An arginine on one of the target's helices sat in the middle of this site, with a binder phenylalanine and tryptophan lying against it. The target was an XRE family transcriptional regulator from Vibrionaceae, and its partner an 87-residue minibinder. Every structure and every effect on binding here came from a model's assessment of the interface, and none was measured.

Target: MNQSILDAVMNAEGIVEPSKMAAFFHTNLKEIASLSGLPYSTLSRTERYSTIKAQQQLRNCTEVINRILPWTGNEFHAYAWYRSEGLPEFGGLTAEQLVKHDRMDALRAYLNHTSEGGYA

Starting binder: SEEEEVKKEVEKLMPKVDEVKKVEDEIDDDKPDLDDLKKAAKILKEIIEKIEKIDLKSEKNKKKFKRKLKFRKGWLRLIEREIRKLQ

Backbone model:
């Protein structure tokens, strides 16, 4: 499955929708809340997940998965990597843990090093 | 090749991408500073403009960058909405 996560999770206005993320990964909103670090009550309400802070987290998750999807091969392997692959460069922390704990800059640098070119 | 030229153009953008990230880190969801929001919006517009000017011939690259633009424009739209709330 080579579908771009960007096509799958954004609405026409370019807003990341948590329900579309759940559909892309064949999961539910509680799991999206867990992997993003956002409360379920935020993800179930448009006015709450459309805030700058909520969108920043959802977009950080989307960015990471978008960057790894080509080399993991499909959305299920990308999901597993994001949530479960311990990164030796970060003492065994997963990408999920880095995103949830405000270390997106460090993760971005790692991804730039392990993949060609930066994320524009 | 087109891939090499695109890579060079993306690398030129990376300082702007890093700059906007630093500004965005300072934005408080409860009390966003109007000056920070305007600064982020300005940098985002510059990034979008530069991406739109990349001469793309392959359909693969056109589709890839259309998705990147939608992602960036959506973010800009959110920031502009917050600016309008404060003016």
């Amino acid at each position: 499955m080579n579908q771009s996560i960007l096509d799958a999770v954004m609405n026409a206005e370019g807003i990341v929708e948590p329900s579309k993320m759940a559909a892309f990964f064949h999961t539910n909103l509680k799991e999206i809340a867990s992997l993003s670090g956002l409360p379920y009550s935020t993800l179930s309400r448009t006015e709450r997940y459309s805030t700058i802070k909520a969108q920043q987290q959802l977009r950080n998750c989307t960015e990471v998965i978008n960057r790894i999807l080509p080399w993991t091969g499909n959305e299920f392997h990308a999901y597993a990597w994001y949530r479960s692959e311990g990164l030796p460069e970060f003492g065994g922390l997963t990408a999920e843990q880095l995103v949830k704990h405000d270390r997106m800059d460090a993760l971005r640098a790692y991804l730039n090093h392990t993949s060609e070119g930066g994320y524009a | 090749s087109e891939e090499e030229e695109v890579k060079k153009e993306v690398e030129k953008l990376m300082p702007k991408v890093d700059e906007v990230k630093k500004v965005e880190d300072e934005i408080d969801d409860d009390k966003p500073d109007l000056d920070d929001l305007k600064k982020a919006a300005k940098i985002l517009k510059e990034i979008i403009e530069k991406i739109e000017k990349i001469d793309l011939k392959s359909e693969k690259n056109k589709k890839k960058f259309k998705r990147k633009l939608k992602f960036r424009k959506g973010w800009l739209r959110l920031i502009e909405r917050e600016i309008r709330k404060l003016q």

Each step edited the baseline, meaning the best binder so far.

## Step 1: positions 29 and 78

With D to G at position 29 and L to K at position 78, predicted binding worsened sharply. Binder D29 had hydrogen-bonded to the backbone of target K53, and L78 had rested against target I15 and Q55. The variant could not be placed reliably. Burying a charge was a plausible cost, though the loop glycine may have contributed.

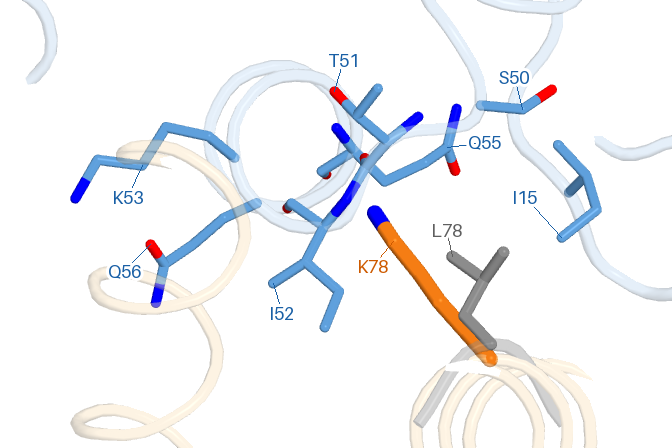
L to K at position 78, overlaid on the earlier pose near target I15 and Q55, with the old side chain gray, the new orange and target residues blue. Throughout, dashed lines are the polar contacts of just the one model drawn; the discussion ignores those that don't recur across predictions.

## Step 2: positions 75 and 77

The way I saw it, W to Y at position 75 with R to P at position 77 was a non-event for modelled binding. Tyrosine kept target Q55 and R59 but lost I52 and Q56, while proline gave up the hydrogen bond to target E13. The contacts did not explain this tolerance, and the baseline stayed.

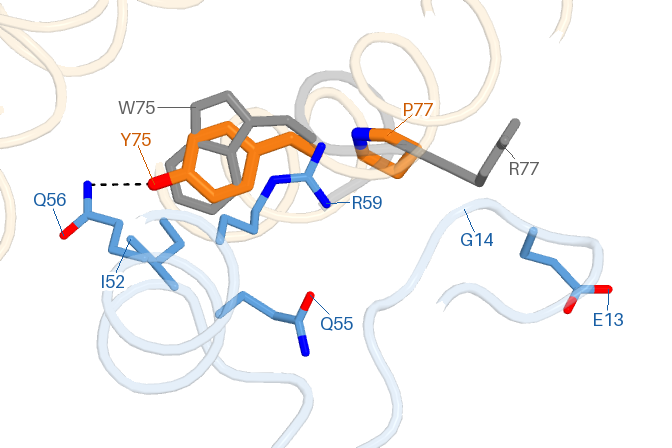
W to Y at position 75 and R to P at position 77, with target E13, Q55 and R59.

## Step 3: positions 71 and 75

Here's what F to V at position 71 and W to F at position 75 did: they lowered predicted affinity. Binder F71 had nestled among target L6, M10 and R59, with W75 also against R59. Shrinking both probably left that surface poorly covered, but the new pose was uncertain.

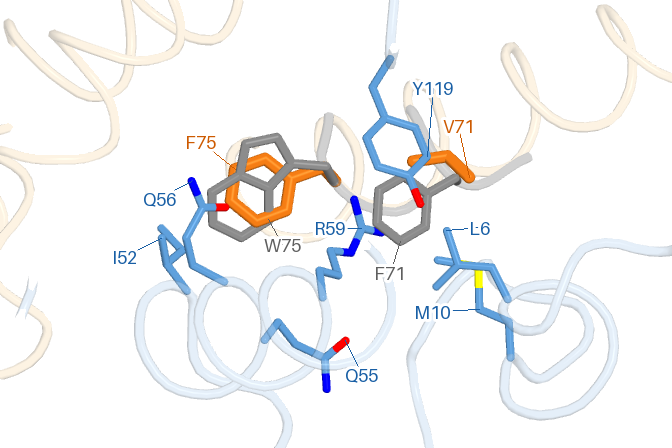
F to V at position 71 and W to F at position 75, with target L6, M10 and R59.

## Step 4: position 82

Scored against the target, E to I at position 82 lost predicted affinity. Binder E82, late in helix 3, had leaned on target I52. No dependable pose emerged to explain why a greasier neighbour did worse; perhaps this spot was too exposed.

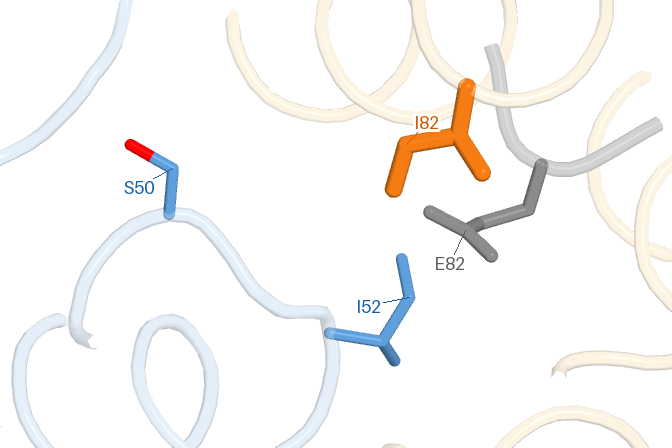
E to I at position 82, with target S50 and I52.

## Step 5: positions 70 and 73

With K to F at position 70 and K to R at position 73, computed binding worsened. Binder K70 had lain along target M10, A12 and G14 and hydrogen-bonded to the N11 backbone, whereas K73 had no consistent partner. Phenylalanine cannot donate that bond, a possible cause, although the variant's placement was unresolved.

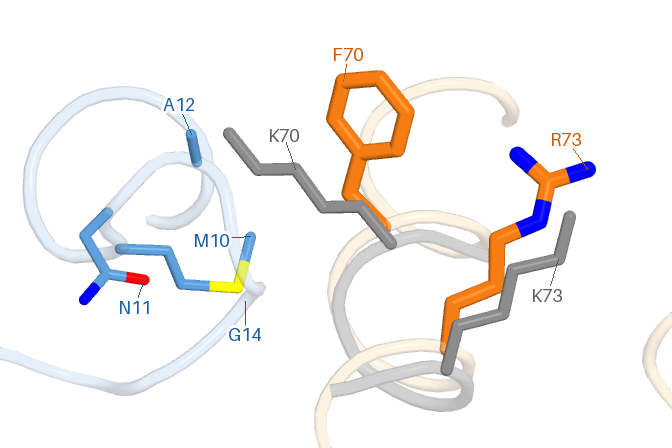
K to F at position 70 and K to R at position 73, with target M10 and N11.

## Step 6: positions 70 and 78

I read K to R at position 70 with L to D at position 78 as a large loss for predicted binding. Arginine could in principle still bond to target N11, so I suspected the carboxylate facing target I15. With paired edits and no trustworthy pose, that remained an inference.

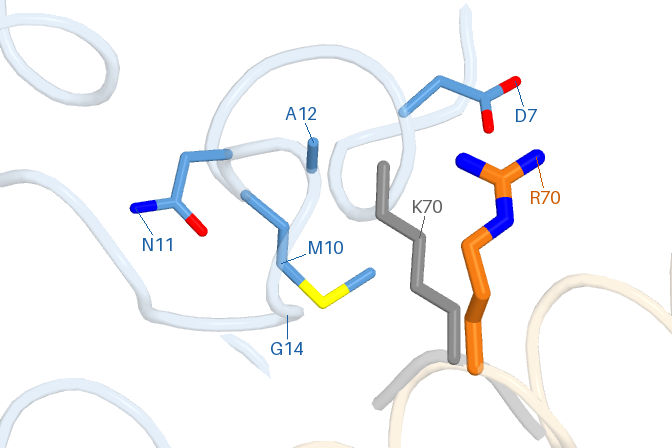
K to R at position 70, overlaid on the earlier pose near target M10 and N11.

## Step 7: position 70

On its own, K to S at position 70 lowered expected affinity. The binder had no settled pose, but serine was presumably too short to replace lysine along target M10 or reach the N11 backbone.

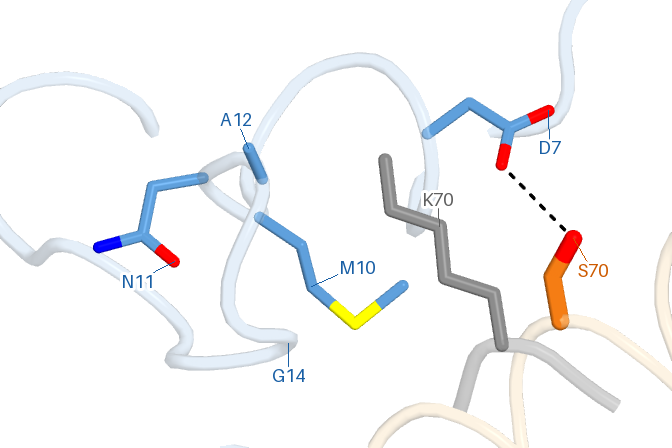
K to S at position 70, with target M10, N11 and A12.

## Step 8: positions 21 and 82

The variant with K to E at position 21 and E to K at position 82 lost computed affinity. Binder K21 had formed a salt bridge with target D105, despite sitting near target R108. Glutamate may have been repelled by D105, but the residue beside target I52 changed too, and the resulting geometry was unclear.

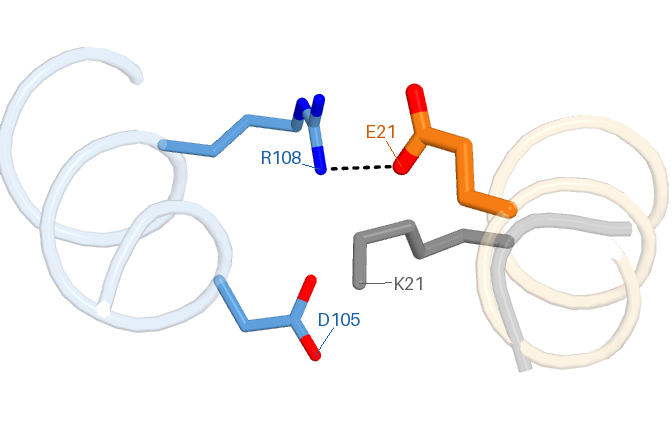
K to E at position 21, with target D105 and R108.

## Step 9: position 14

With M to Q at position 14, predicted binding improved. Binder M14, on helix 1, had touched target G118, while glutamine held no steady contact. A polar side chain may have suited this edge, though the contacts did not explain the gain. This became the baseline.

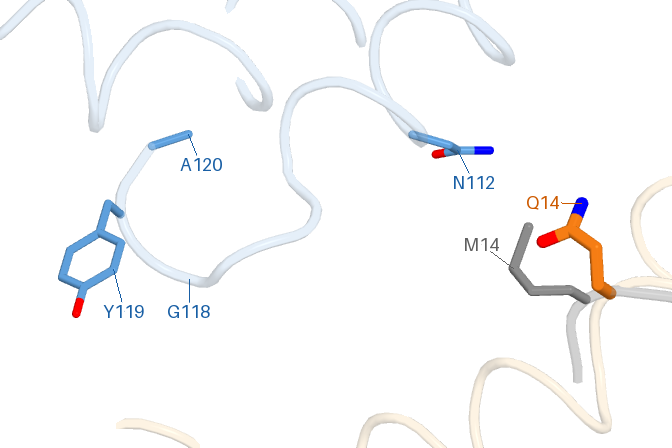
M to Q at position 14, with target G118 and Y119.

## Step 10: positions 17 and 25

To my eye, V to D at position 17 with D to K at position 25 was a large gain for modelled binding. Binder D25 had sat near the like-charged target D105, and lysine made a salt bridge there instead. Binder D17 also reached target Y119, and binder E24 gained a backbone hydrogen bond with target Q56. Turning repulsion into attraction seemed the likeliest reason, though it was not isolated. Both edits were carried forward.

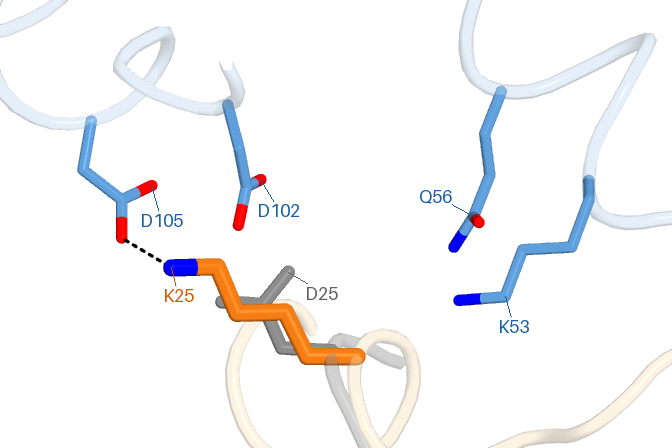
D to K at position 25, with target Q56 and D105.

## Step 11: positions 36 and 71

Together, D to E at position 36 and F to Y at position 71 lowered predicted affinity. Position 36, on helix 2, had no steady target contact either way. Tyrosine kept target L6, M10 and R59 but lost T62, and contacts with target Y119 and S4 lapsed elsewhere. Its hydroxyl may have fitted this largely nonpolar pocket poorly.

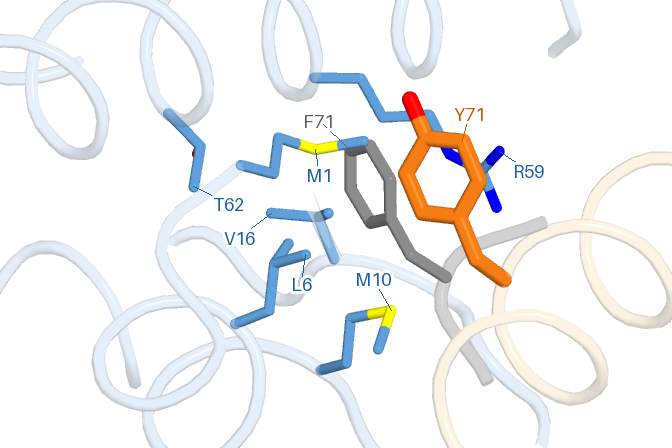
F to Y at position 71, with target L6, M10, R59 and T62.

## Step 12: positions 21 and 25

Scored against the target, K to R at both positions 21 and 25 lost modelled affinity. Binder R21 remained near target R108, while R25 kept the bridge to target D105 and added a backbone hydrogen bond with K53. Packing on target Y119 and T62 disappeared, suggesting that the bulkier side chains shifted the binder.

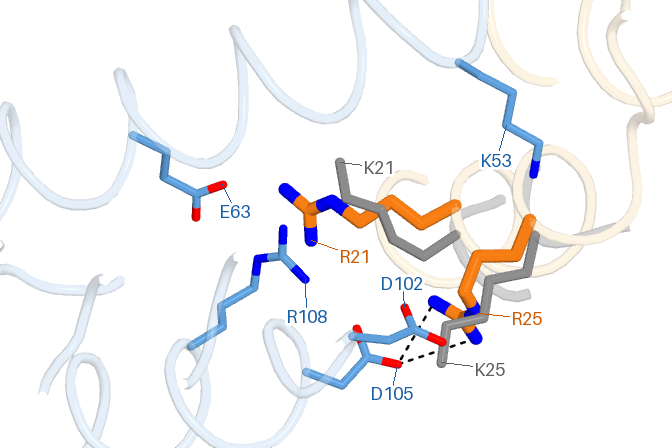
K to R at positions 21 and 25, with target K53, D105 and R108.

## Step 13: positions 67 and 71

With R to W at position 67 and F to T at position 71, computed binding worsened greatly. Tryptophan stayed against target L6 and D7 but lost the D7 salt bridge. Threonine kept the backbone bond to target R59 yet packed only against M10, probably underfilling the pocket. Contacts with target Y119 and Q56 also dropped away.

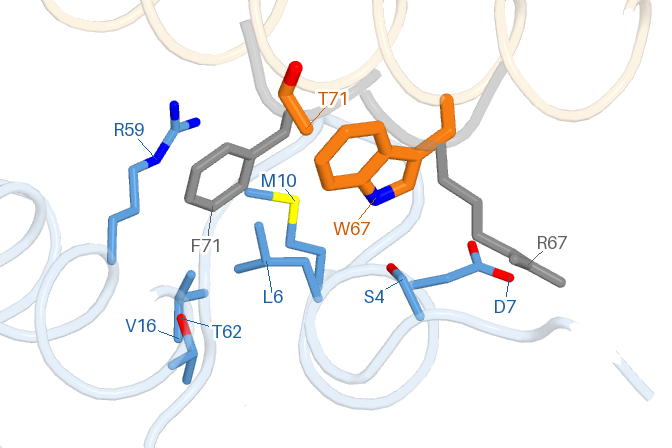
R to W at position 67 and F to T at position 71, with target L6, D7 and M10.

## Step 14: positions 68 and 78

As I saw it, K to Y at position 68 with L to S at position 78 was a heavy loss for predicted binding. Binder K68 had hydrogen-bonded to the target Y119 backbone, and L78 had covered target I15, I52 and Q55. No reliable pose remained. Lost hydrophobic packing would fit all the polar replacements of L78, though none came alone.

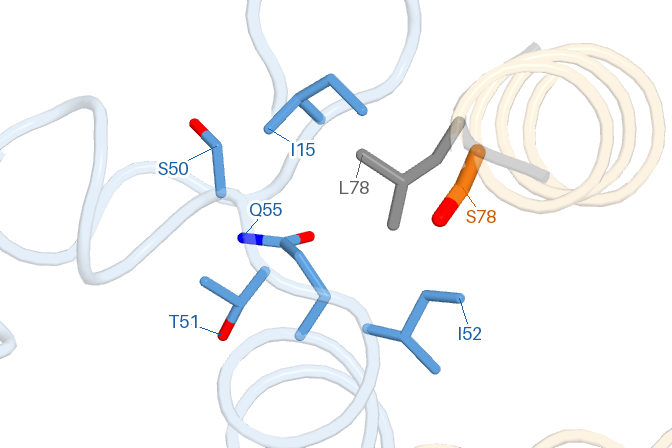
L to S at position 78, overlaid on the earlier pose near target I15, I52 and Q55.

## Step 15: positions 71 and 77

Here's what F to L at position 71 and R to K at position 77 did: they cut expected affinity steeply. Leucine lost target M10 and T62, while lysine traded a backbone hydrogen bond for a salt bridge with target E13. Elsewhere the binder gained contacts with target S50, but helix 1 lost some with Y119, R108 and Q56. Hydrophobicity alone seemed insufficient at position 71.

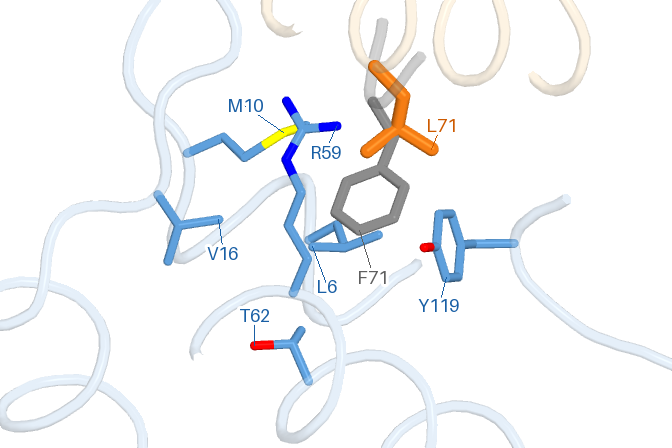
F to L at position 71, with target L6, M10 and T62.

## Step 16: positions 25 and 71

The variant with K to S at position 25 and F to V at position 71 showed a large loss in predicted affinity. Serine gave up the bridge to target D105 and merely grazed Q56. Valine kept the backbone bond to target R59 but packed only against M10. Either loss could have mattered.

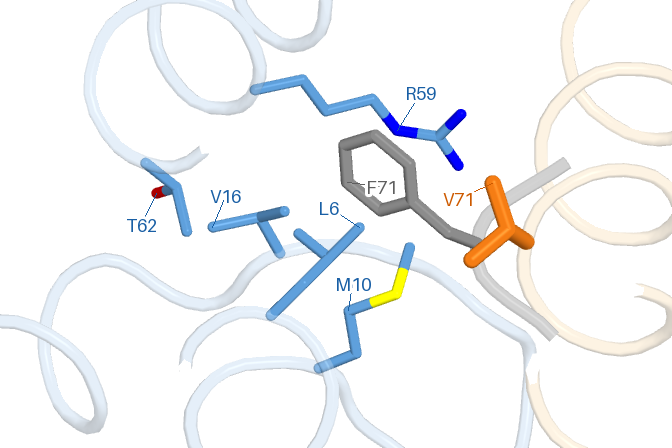
F to V at position 71, with target L6, M10 and R59.

## Step 17: positions 17 and 67

With D to M at position 17 and R to G at position 67, modelled binding improved. Methionine kept the contact with target Y119 and may have suited its ring better. Glycine lost the salt bridge to target D7 and only brushed L6, D7 and M10, so that bridge appeared dispensable. Both edits were kept, with neither isolated.

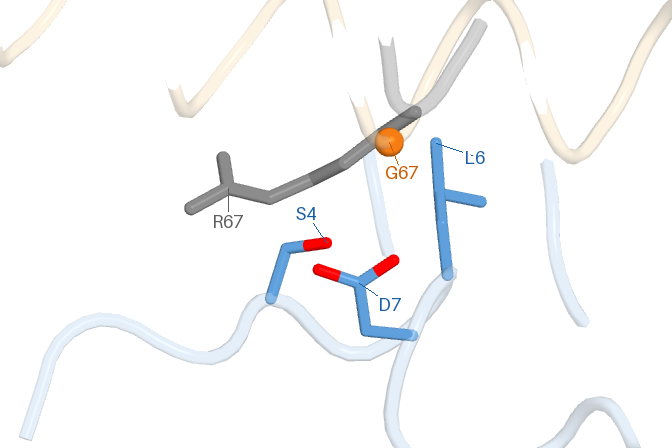
R to G at position 67, with target S4, L6 and D7.

## What the predictions favored

The best design came from step 17 and ranked far above the start, carrying Q14, M17, K25 and G67: SEEEEVKKEVEKLQPKMDEVKKVEKEIDDDKPDLDDLKKAAKILKEIIEKIEKIDLKSEKNKKKFKGKLKFRKGWLRLIEREIRKLQ

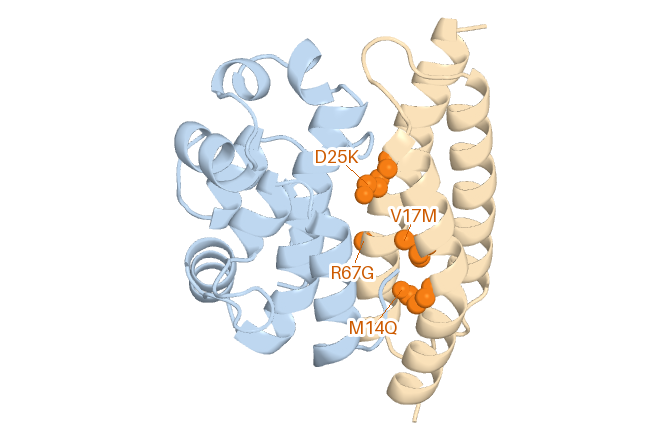
The final complex, target pale blue and binder pale orange, with side chains that differ from the start as orange spheres.

Binder helix 3 carried most of the interface. The predictions favored phenylalanine at 71 against target L6, M10, R59 and T62, leucine at 78 against I15 and Q55, lysine at 70 reaching the N11 backbone, and glutamate at 82 beside I52. An aromatic at 75 covered target R59, and tyrosine there was tolerated alongside proline at 77.

On helix 1, they favored lysine at 25 opposite target D105, with glutamine at 14 and methionine at 17, both touching target Y119 in the final model.

The things to avoid, judged mostly from paired edits, were smaller or hydroxyl-bearing residues at 71, polar ones at 78, replacements for K70 or E82, and an acid facing target D105.